Designing a nanobody against a Holophaga antibiotic biosynthesis monooxygenase

A phenylalanine projects from one helix of this Holophaga antibiotic biosynthesis monooxygenase, and several side chains of the starting nanobody gather around it. Every structure and outcome here is a computational prediction, not an assay result.

Target sequence: MIAIVANLHARPGEAPGLEAALRTMVRESCQEPGTLAYGFCREGDAFVVTEYYADESACKAHSEGPALKAFFGKAAPLLADAPVIFQAPLVDGFGFGAPKAH

Starting nanobody: QVQLQESGGGVVGPGGSLRLACAFSGRTFNIFLLAWFRQTPGEERDFVAAILDPLGHTSYGDFVEGRFTITRDNAKNTVNLQMNFLKPEDTADYYCAAAVWRGGHMADTYWGQGTQVTVSS

Structure prediction before any mutation:
């Protein structure tokens, strides 16, 4: 299982647009078989995205997939700074086998 | 630690084309994002285009309207901007930028010195 935490920072006034793009990303990622969880939170212009993948193959499929391609196309102009991304194998946790609801 | 050098700027008539190139050198292994920006005197920098390296996903500023294409040349270690159907409002200094992983809070961003594009009527 692979975990990703991405820190995004919107330009002043662009946070609503970035939120809309992330909401679309959540809906599209829900359709990906190997994407176990995908969510985000927002405080002002700061966003944190949390992502969990079954294995490296699932993570690669997401990274090369249409959902991320569409997100980057819309979101990159809205960012104040480059994203800060942490990616590692999950060491321990629970709740990742639950059926997705959408 | 990363040096960037732009080339390909010049003078062209309206509707013309130019190809900008940005060559990278130094410690380039942590680059994850490559971009082009532009600036006119008295204005802030405008986002032109970006590409995720090595994934290849692209993004463009709204004013590009399909006229520009960003590409990565792994063999030459360059990022290129093909500019078609140029308009007088595209006249600016064009800057290449690279974002490099640092960890912690923000990535380090490195900039080139710029290349002038002039679209004369």

Numbering runs sequentially along each chain, not by an antibody scheme. That phenylalanine is target F72. At the start, the binder's CDR2 lies along the target's helical face, while CDR1 and CDR3 reach toward a loop and the strand running from V84 to P89. Each trial alters the incumbent, the best design so far, and changes always name binder residues.

Trial 1. The changes are F32->Y/L55->S/A107->S. F32 in CDR1 rests on target A82 and P83, L55 in CDR2 on S63, and A107 in CDR3 only grazes A82 and V84. This binder is predicted to be a much stronger hit and becomes the incumbent. Y32 hydrogen-bonds to the target's P83 backbone, S55 meets E64, and S107 bonds to the I85 backbone through both main chain and side chain. Satisfying an exposed strand edge plausibly helps, though no change is isolated.

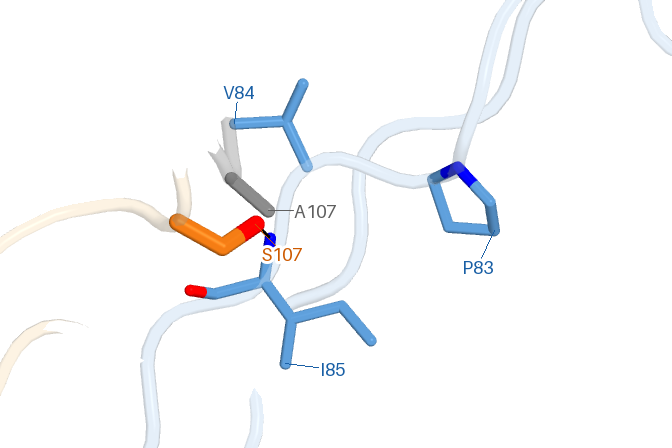
A107->S near target P83, V84 and I85, with the old binder laid onto the new pose; old side chains are gray, new ones orange and target residues blue. Throughout, dashed lines are the polar contacts of just the one model drawn; the text counts only contacts that most of the models share.

Trial 2. Here T58->N/S107->V is examined. T58 in CDR2 brushes target F72 and G73, and S107 bonds to I85. Predicted binding is essentially unaffected, so the incumbent stays. N58 remains peripheral, while V107 gives up the hydrogen bonds and leans on target V84. Nonpolar contact may compensate for the lost bonds.

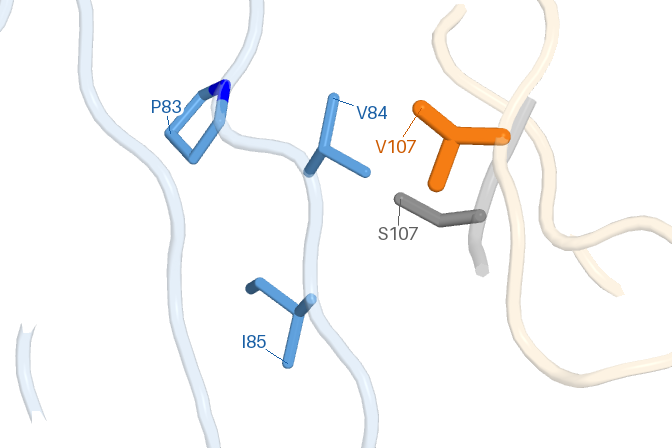
S107->V beside target P83, V84 and I85.

Trial 3. In S55->T/G104->P/T109->G, the old S55 touches target E64, while CDR3's G104 and T109 skim F86 and A82. The set pushes predicted binding sharply downward and is dropped. No reliable pose emerges, so contacts cannot explain it. Proline restricts a backbone and glycine loosens it, so CDR3 may have changed shape.

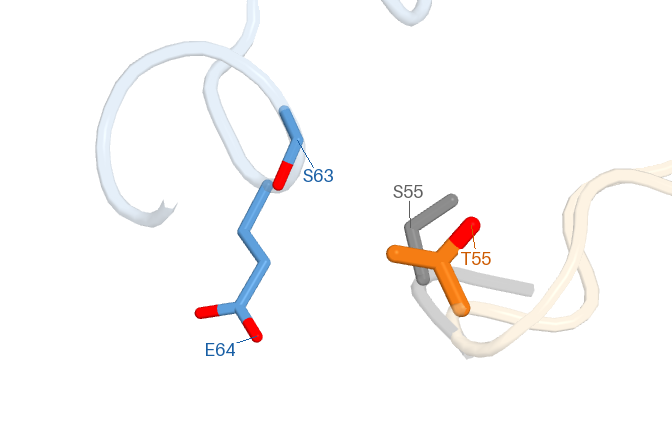
S55->T near target S63 and E64.

Trial 4. Next comes H57->F/G104->V. H57 in CDR2 hydrogen-bonds to the target's S63 backbone and lies against E64, L68 and K69; G104 hardly reaches F86. The model makes this a comparable hit, and the incumbent stands. F57 loses the bond but keeps those neighbors and adds G65, while V104 meets F86. The histidine's bond appears replaceable.

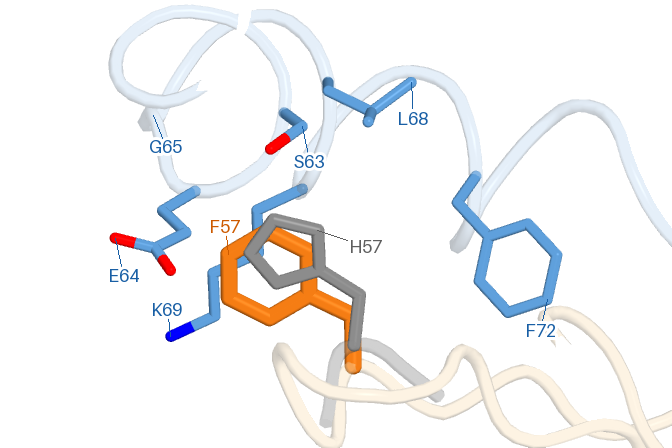
H57->F among target S63, E64, G65, L68, K69 and F72.

Trial 5. Consider Y32->W/S59->T. Y32 contacts target P83 and I85, and S59 in CDR2 sits against F72 and G73, hydrogen-bonding to their backbone. Computed binding is greatly diminished, and neither change is kept. There is no trustworthy pose to inspect. Both replacements add bulk, and even a methyl group could crowd a serine so close to a helix.

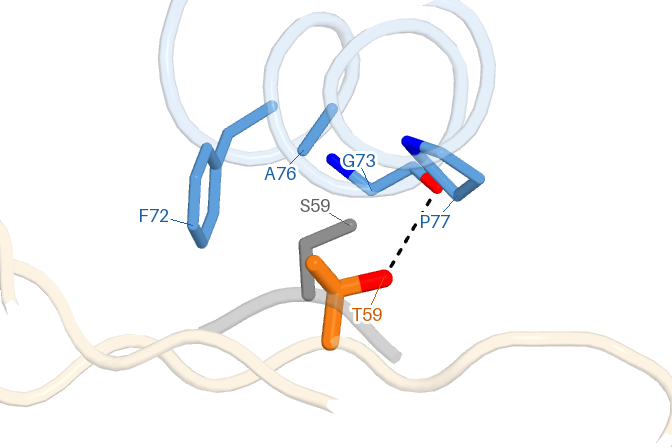
S59->T near target F72, G73, A76 and P77.

Trial 6. With S55->D/H57->Y/A99->P, two residues beside target E64 are replaced, along with a CDR3 alanine that grazes A82. Predicted binding moves steeply downward, and the set is discarded. The complex cannot be modelled with confidence. Aspartate might repel E64, or proline might distort the base of CDR3, but the causes cannot be separated.

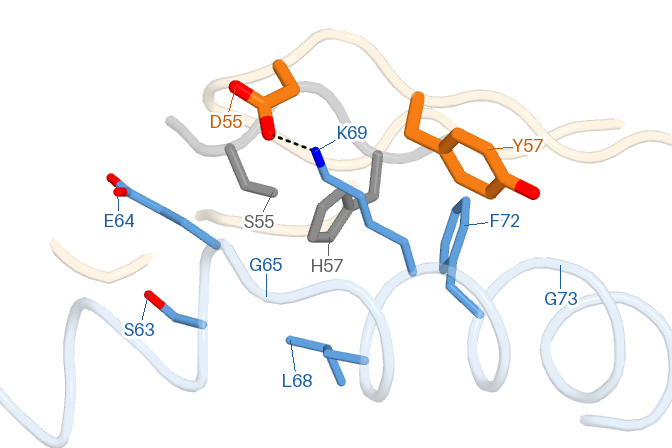
H57->Y and S55->D by the target stretch from S63 to G73.

Trial 7. The changes are H57->A/W101->F/M106->R. H57 contacts target S63, E64, L68 and K69; in CDR3, W101 covers I85 and Q87, and M106 spans V84 to F86. The predicted hit is on a par with the incumbent, which remains. A57 retains only K69, F101 only I85 and R106 only V84. Meanwhile binder H105 gains F86 and bonds to the Q87 backbone, perhaps offsetting the losses.

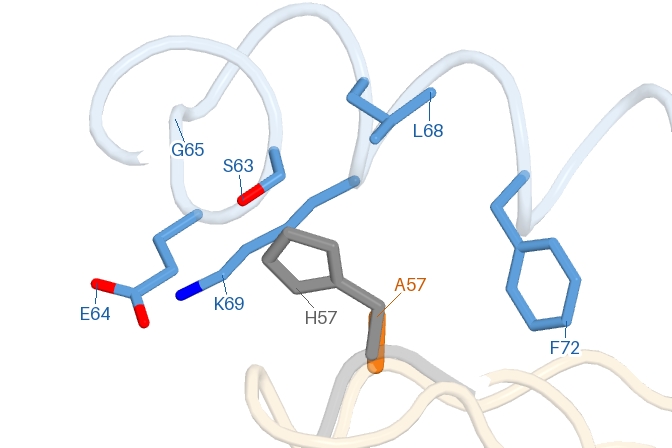
H57->A facing target S63, E64, L68 and K69.

Trial 8. Here the pair is T58->I/A99->T, at residues that barely reach target F72 and G73, and A82, respectively. Modelled binding is enhanced, giving a new incumbent. The contacts do not explain why: both replacements remain marginal, and binder Y32 even loses its bond to P83. An effect on the binder's own conformation is possible.

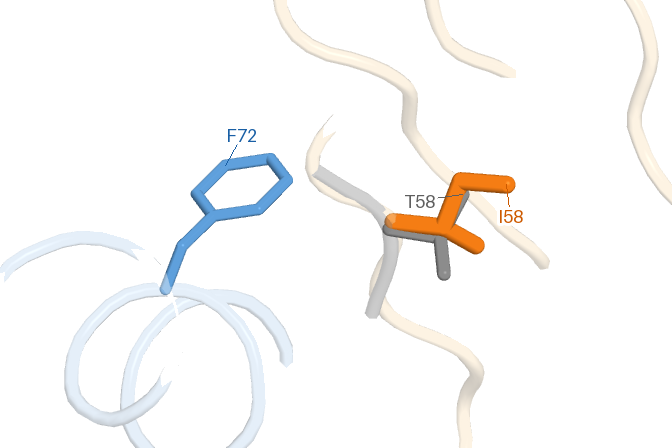
T58->I near target F72.

Trial 9. In I58->L/S107->F, the isoleucine is peripheral to target F72 and G73, while the serine nestles against I85 and bonds to its backbone. The pair drives predicted binding far downward and is set aside. L58 stays peripheral, and F107 keeps the main-chain bond but loses the side-chain one. Valine lost both without evident cost in trial 2, so the ring's bulk, or the leucine, is a likelier cause.

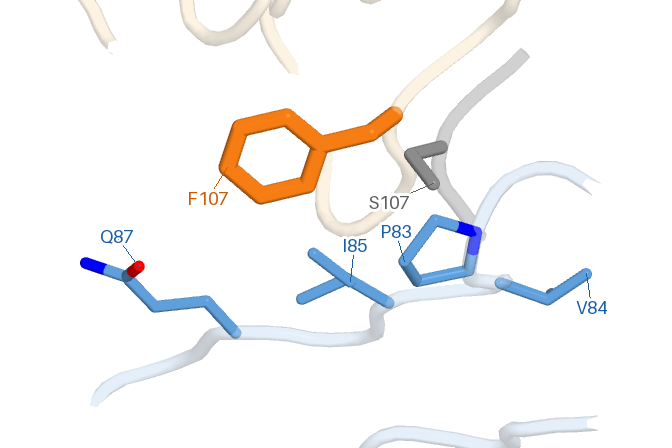
S107->F beside target P83, V84, I85 and Q87.

Trial 10. Next is A50->V/I58->T, both in CDR2. A50 lies directly against target F72, which I58 only brushes. The predicted hit is far weaker, leaving the incumbent in place. No dependable pose is found. Since earlier designs dock with T58, suspicion falls on valine crowding F72, although the reversion may contribute.

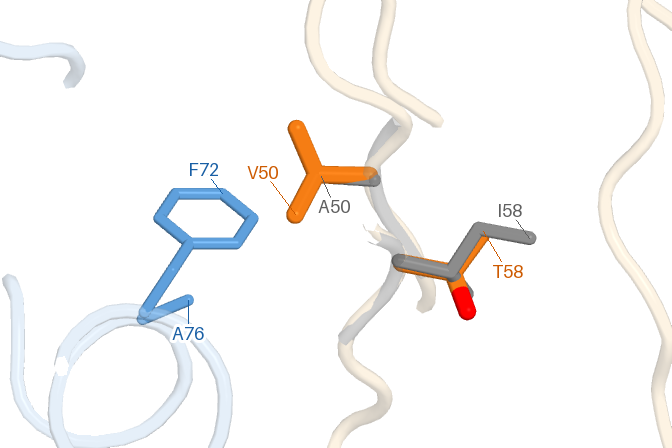
A50->V and I58->T near target F72 and A76.

Trial 11. Now take Y32->F/S55->F/M106->E. Y32 touches target I85, S55 touches E64, and M106 lies along V84 to F86. Binding is diminished in the prediction, and the changes are not retained. F32 keeps I85, F55 shifts to S63, and E106 scarcely reaches I85. A carboxylate may suit this nonpolar stretch poorly, though either phenylalanine could share the blame.

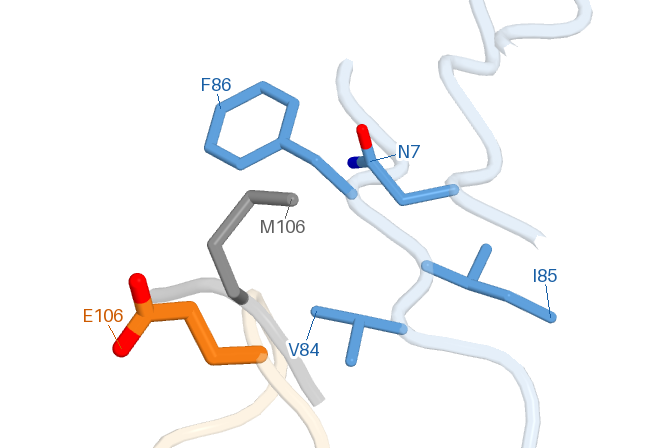
M106->E near target N7, V84, I85 and F86.

Trial 12. W101->F/H105->Y alters CDR3, where W101 covers target I85 and Q87 and H105 only skims I85 and F86. The pair pushes predicted binding upward and is carried forward. F101 preserves both contacts, while Y105 stretches along F86, Q87, A88 and P89 and forms a main-chain bond with Q87. That broader coverage makes tyrosine the likelier contributor, though it is not tested alone.

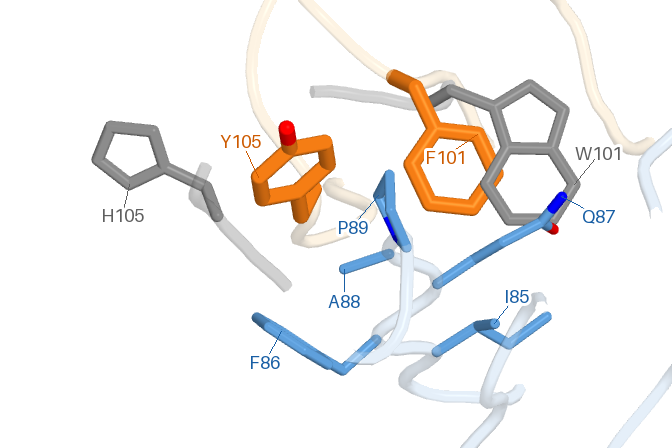
H105->Y and W101->F along target I85 to P89, with the old binder laid onto the new pose.

Trial 13. The changes are S59->F/Y105->A. S59 bonds to the backbone of target F72 and G73, and Y105 covers F86 to P89. This is a much weaker predicted hit, so the incumbent holds. F59 reaches K69 but loses the bonds, and binder A50, L52 and H57 each lose a contact, suggesting that CDR2 is displaced. A105 keeps F86 and the Q87 bond but surrenders A88 and P89. Either loss could matter.

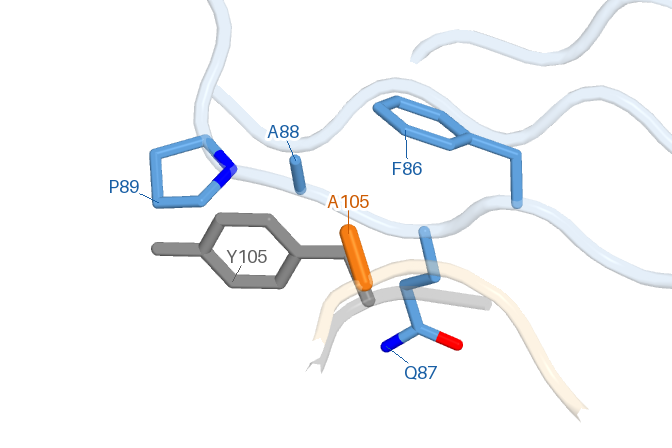
Y105->A beside target F86, Q87, A88 and P89.

Trial 14. Here M106->S/T109->S is examined, with M106 resting on target F86 and T109 on A82. Computed binding is about the same, and the incumbent is kept. S106 largely withdraws, S109 still meets A82, and binder L33 and F37 pick up contacts with the target loop. The methionine seems dispensable.

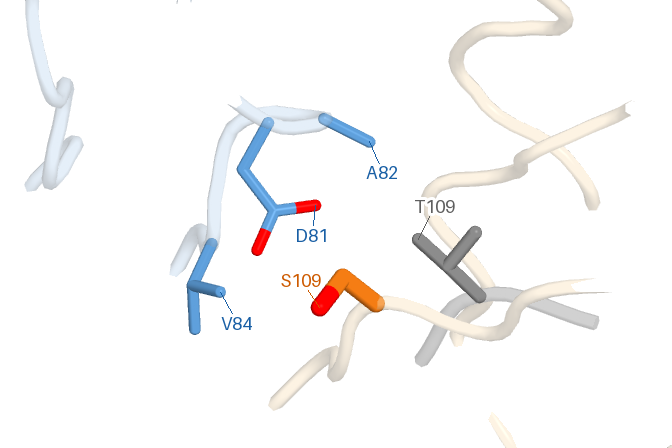
T109->S near target D81, A82 and V84.

Trial 15. In L33->Y/G104->E/M106->R, CDR1's L33 touches target F72, G104 has no steady partner, and M106 touches F86. The set moves predicted binding nowhere in particular and is not adopted. Y33 bridges F72, A82 and P83, E104 finds no partner, and R106 barely meets the strand. Binder T99 and W111 gain hydrogen bonds to P83 and D81, but F101 loses Q87 and T109 loses A82, so gains and losses may cancel.

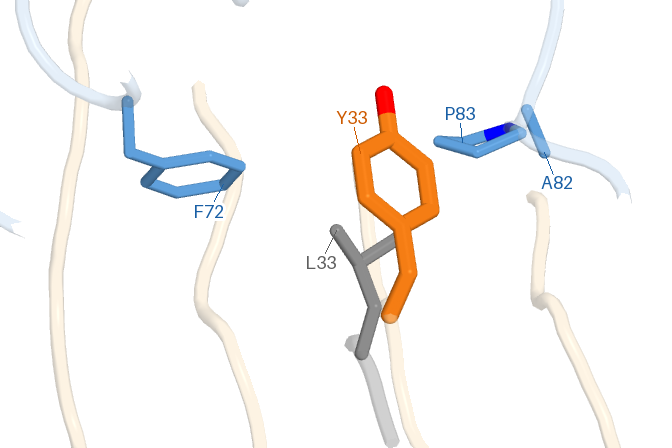
L33->Y among target F72, A82 and P83.

Trial 16. The changes are L33->Y/L34->S/M106->R. L33 and M106 again start on target F72 and F86, while L34 in CDR1 has no steady target contact. This binder is a stronger predicted hit and replaces the incumbent. Y33 makes the same bridge, the bonds from T99 and W111 recur, and S34 stays off the target. The difference from trial 15 lies in gaining S34 or retaining G104. Neither touches the target steadily, so the effect is probably indirect.

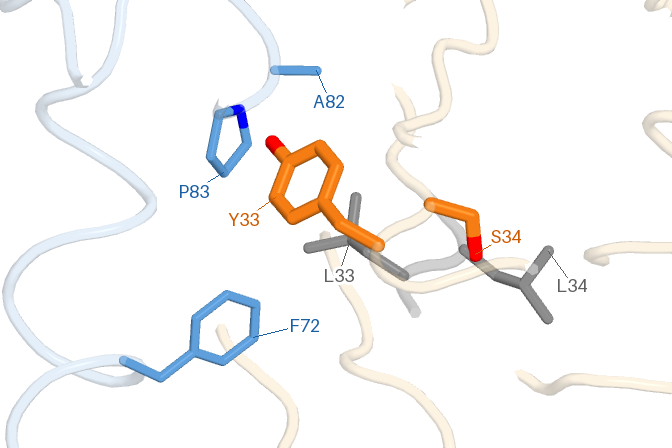
L33->Y and L34->S, with target F72, A82 and P83.

The design from trial 16 is the best overall. It accumulates the changes of trials 1, 8, 12 and 16, has a confidently modelled interface, and is predicted to bind far better than the start.

Final nanobody: QVQLQESGGGVVGPGGSLRLACAFSGRTFNIYYSAWFRQTPGEERDFVAAILDPSGHISYGDFVEGRFTITRDNAKNTVNLQMNFLKPEDTADYYCAATVFRGGYRSDTYWGQGTQVTVSS

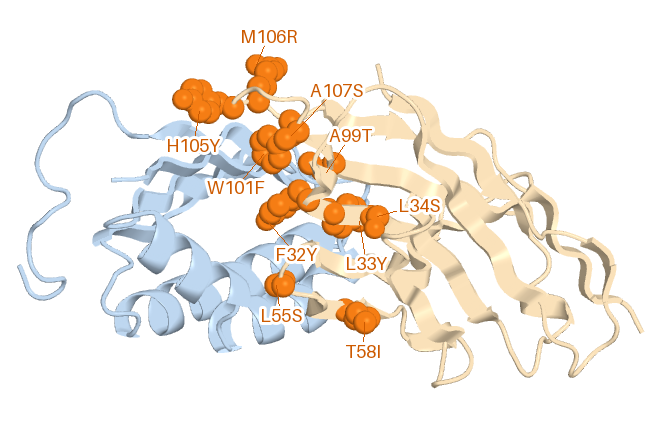
The whole final complex, with the target pale blue, the binder pale orange and side chains that differ from the start as orange spheres.

The predictions favor a binder that grips both the helix and the strand edge. Around target F72, they favor small residues at binder 50 and 59, with serine at 59 bonding to the helix backbone, nonpolar packing from L52, and a tyrosine at 33 that extends to A82 and P83. Along the strand, they favor aromatic rings at binder 32 and 101 against I85, a tyrosine at 105 covering F86 to P89, and a compact residue at 107, where serine bonds to I85. In the final model, binder F47 also covers A76 and P77, D46 pairs with R11, and T99 and W111 bond to the target loop.

Binder positions 57 and 106 look more tolerant, although designs with Y57 or E106 fare worse. The predictions argue against added bulk at 50 and 59, large rings such as W32 or F107, prolines at 99 or 104, and replacing the serine at 55. Each of these warnings comes from combined changes, so it marks a likely risk whose individual cost is unknown.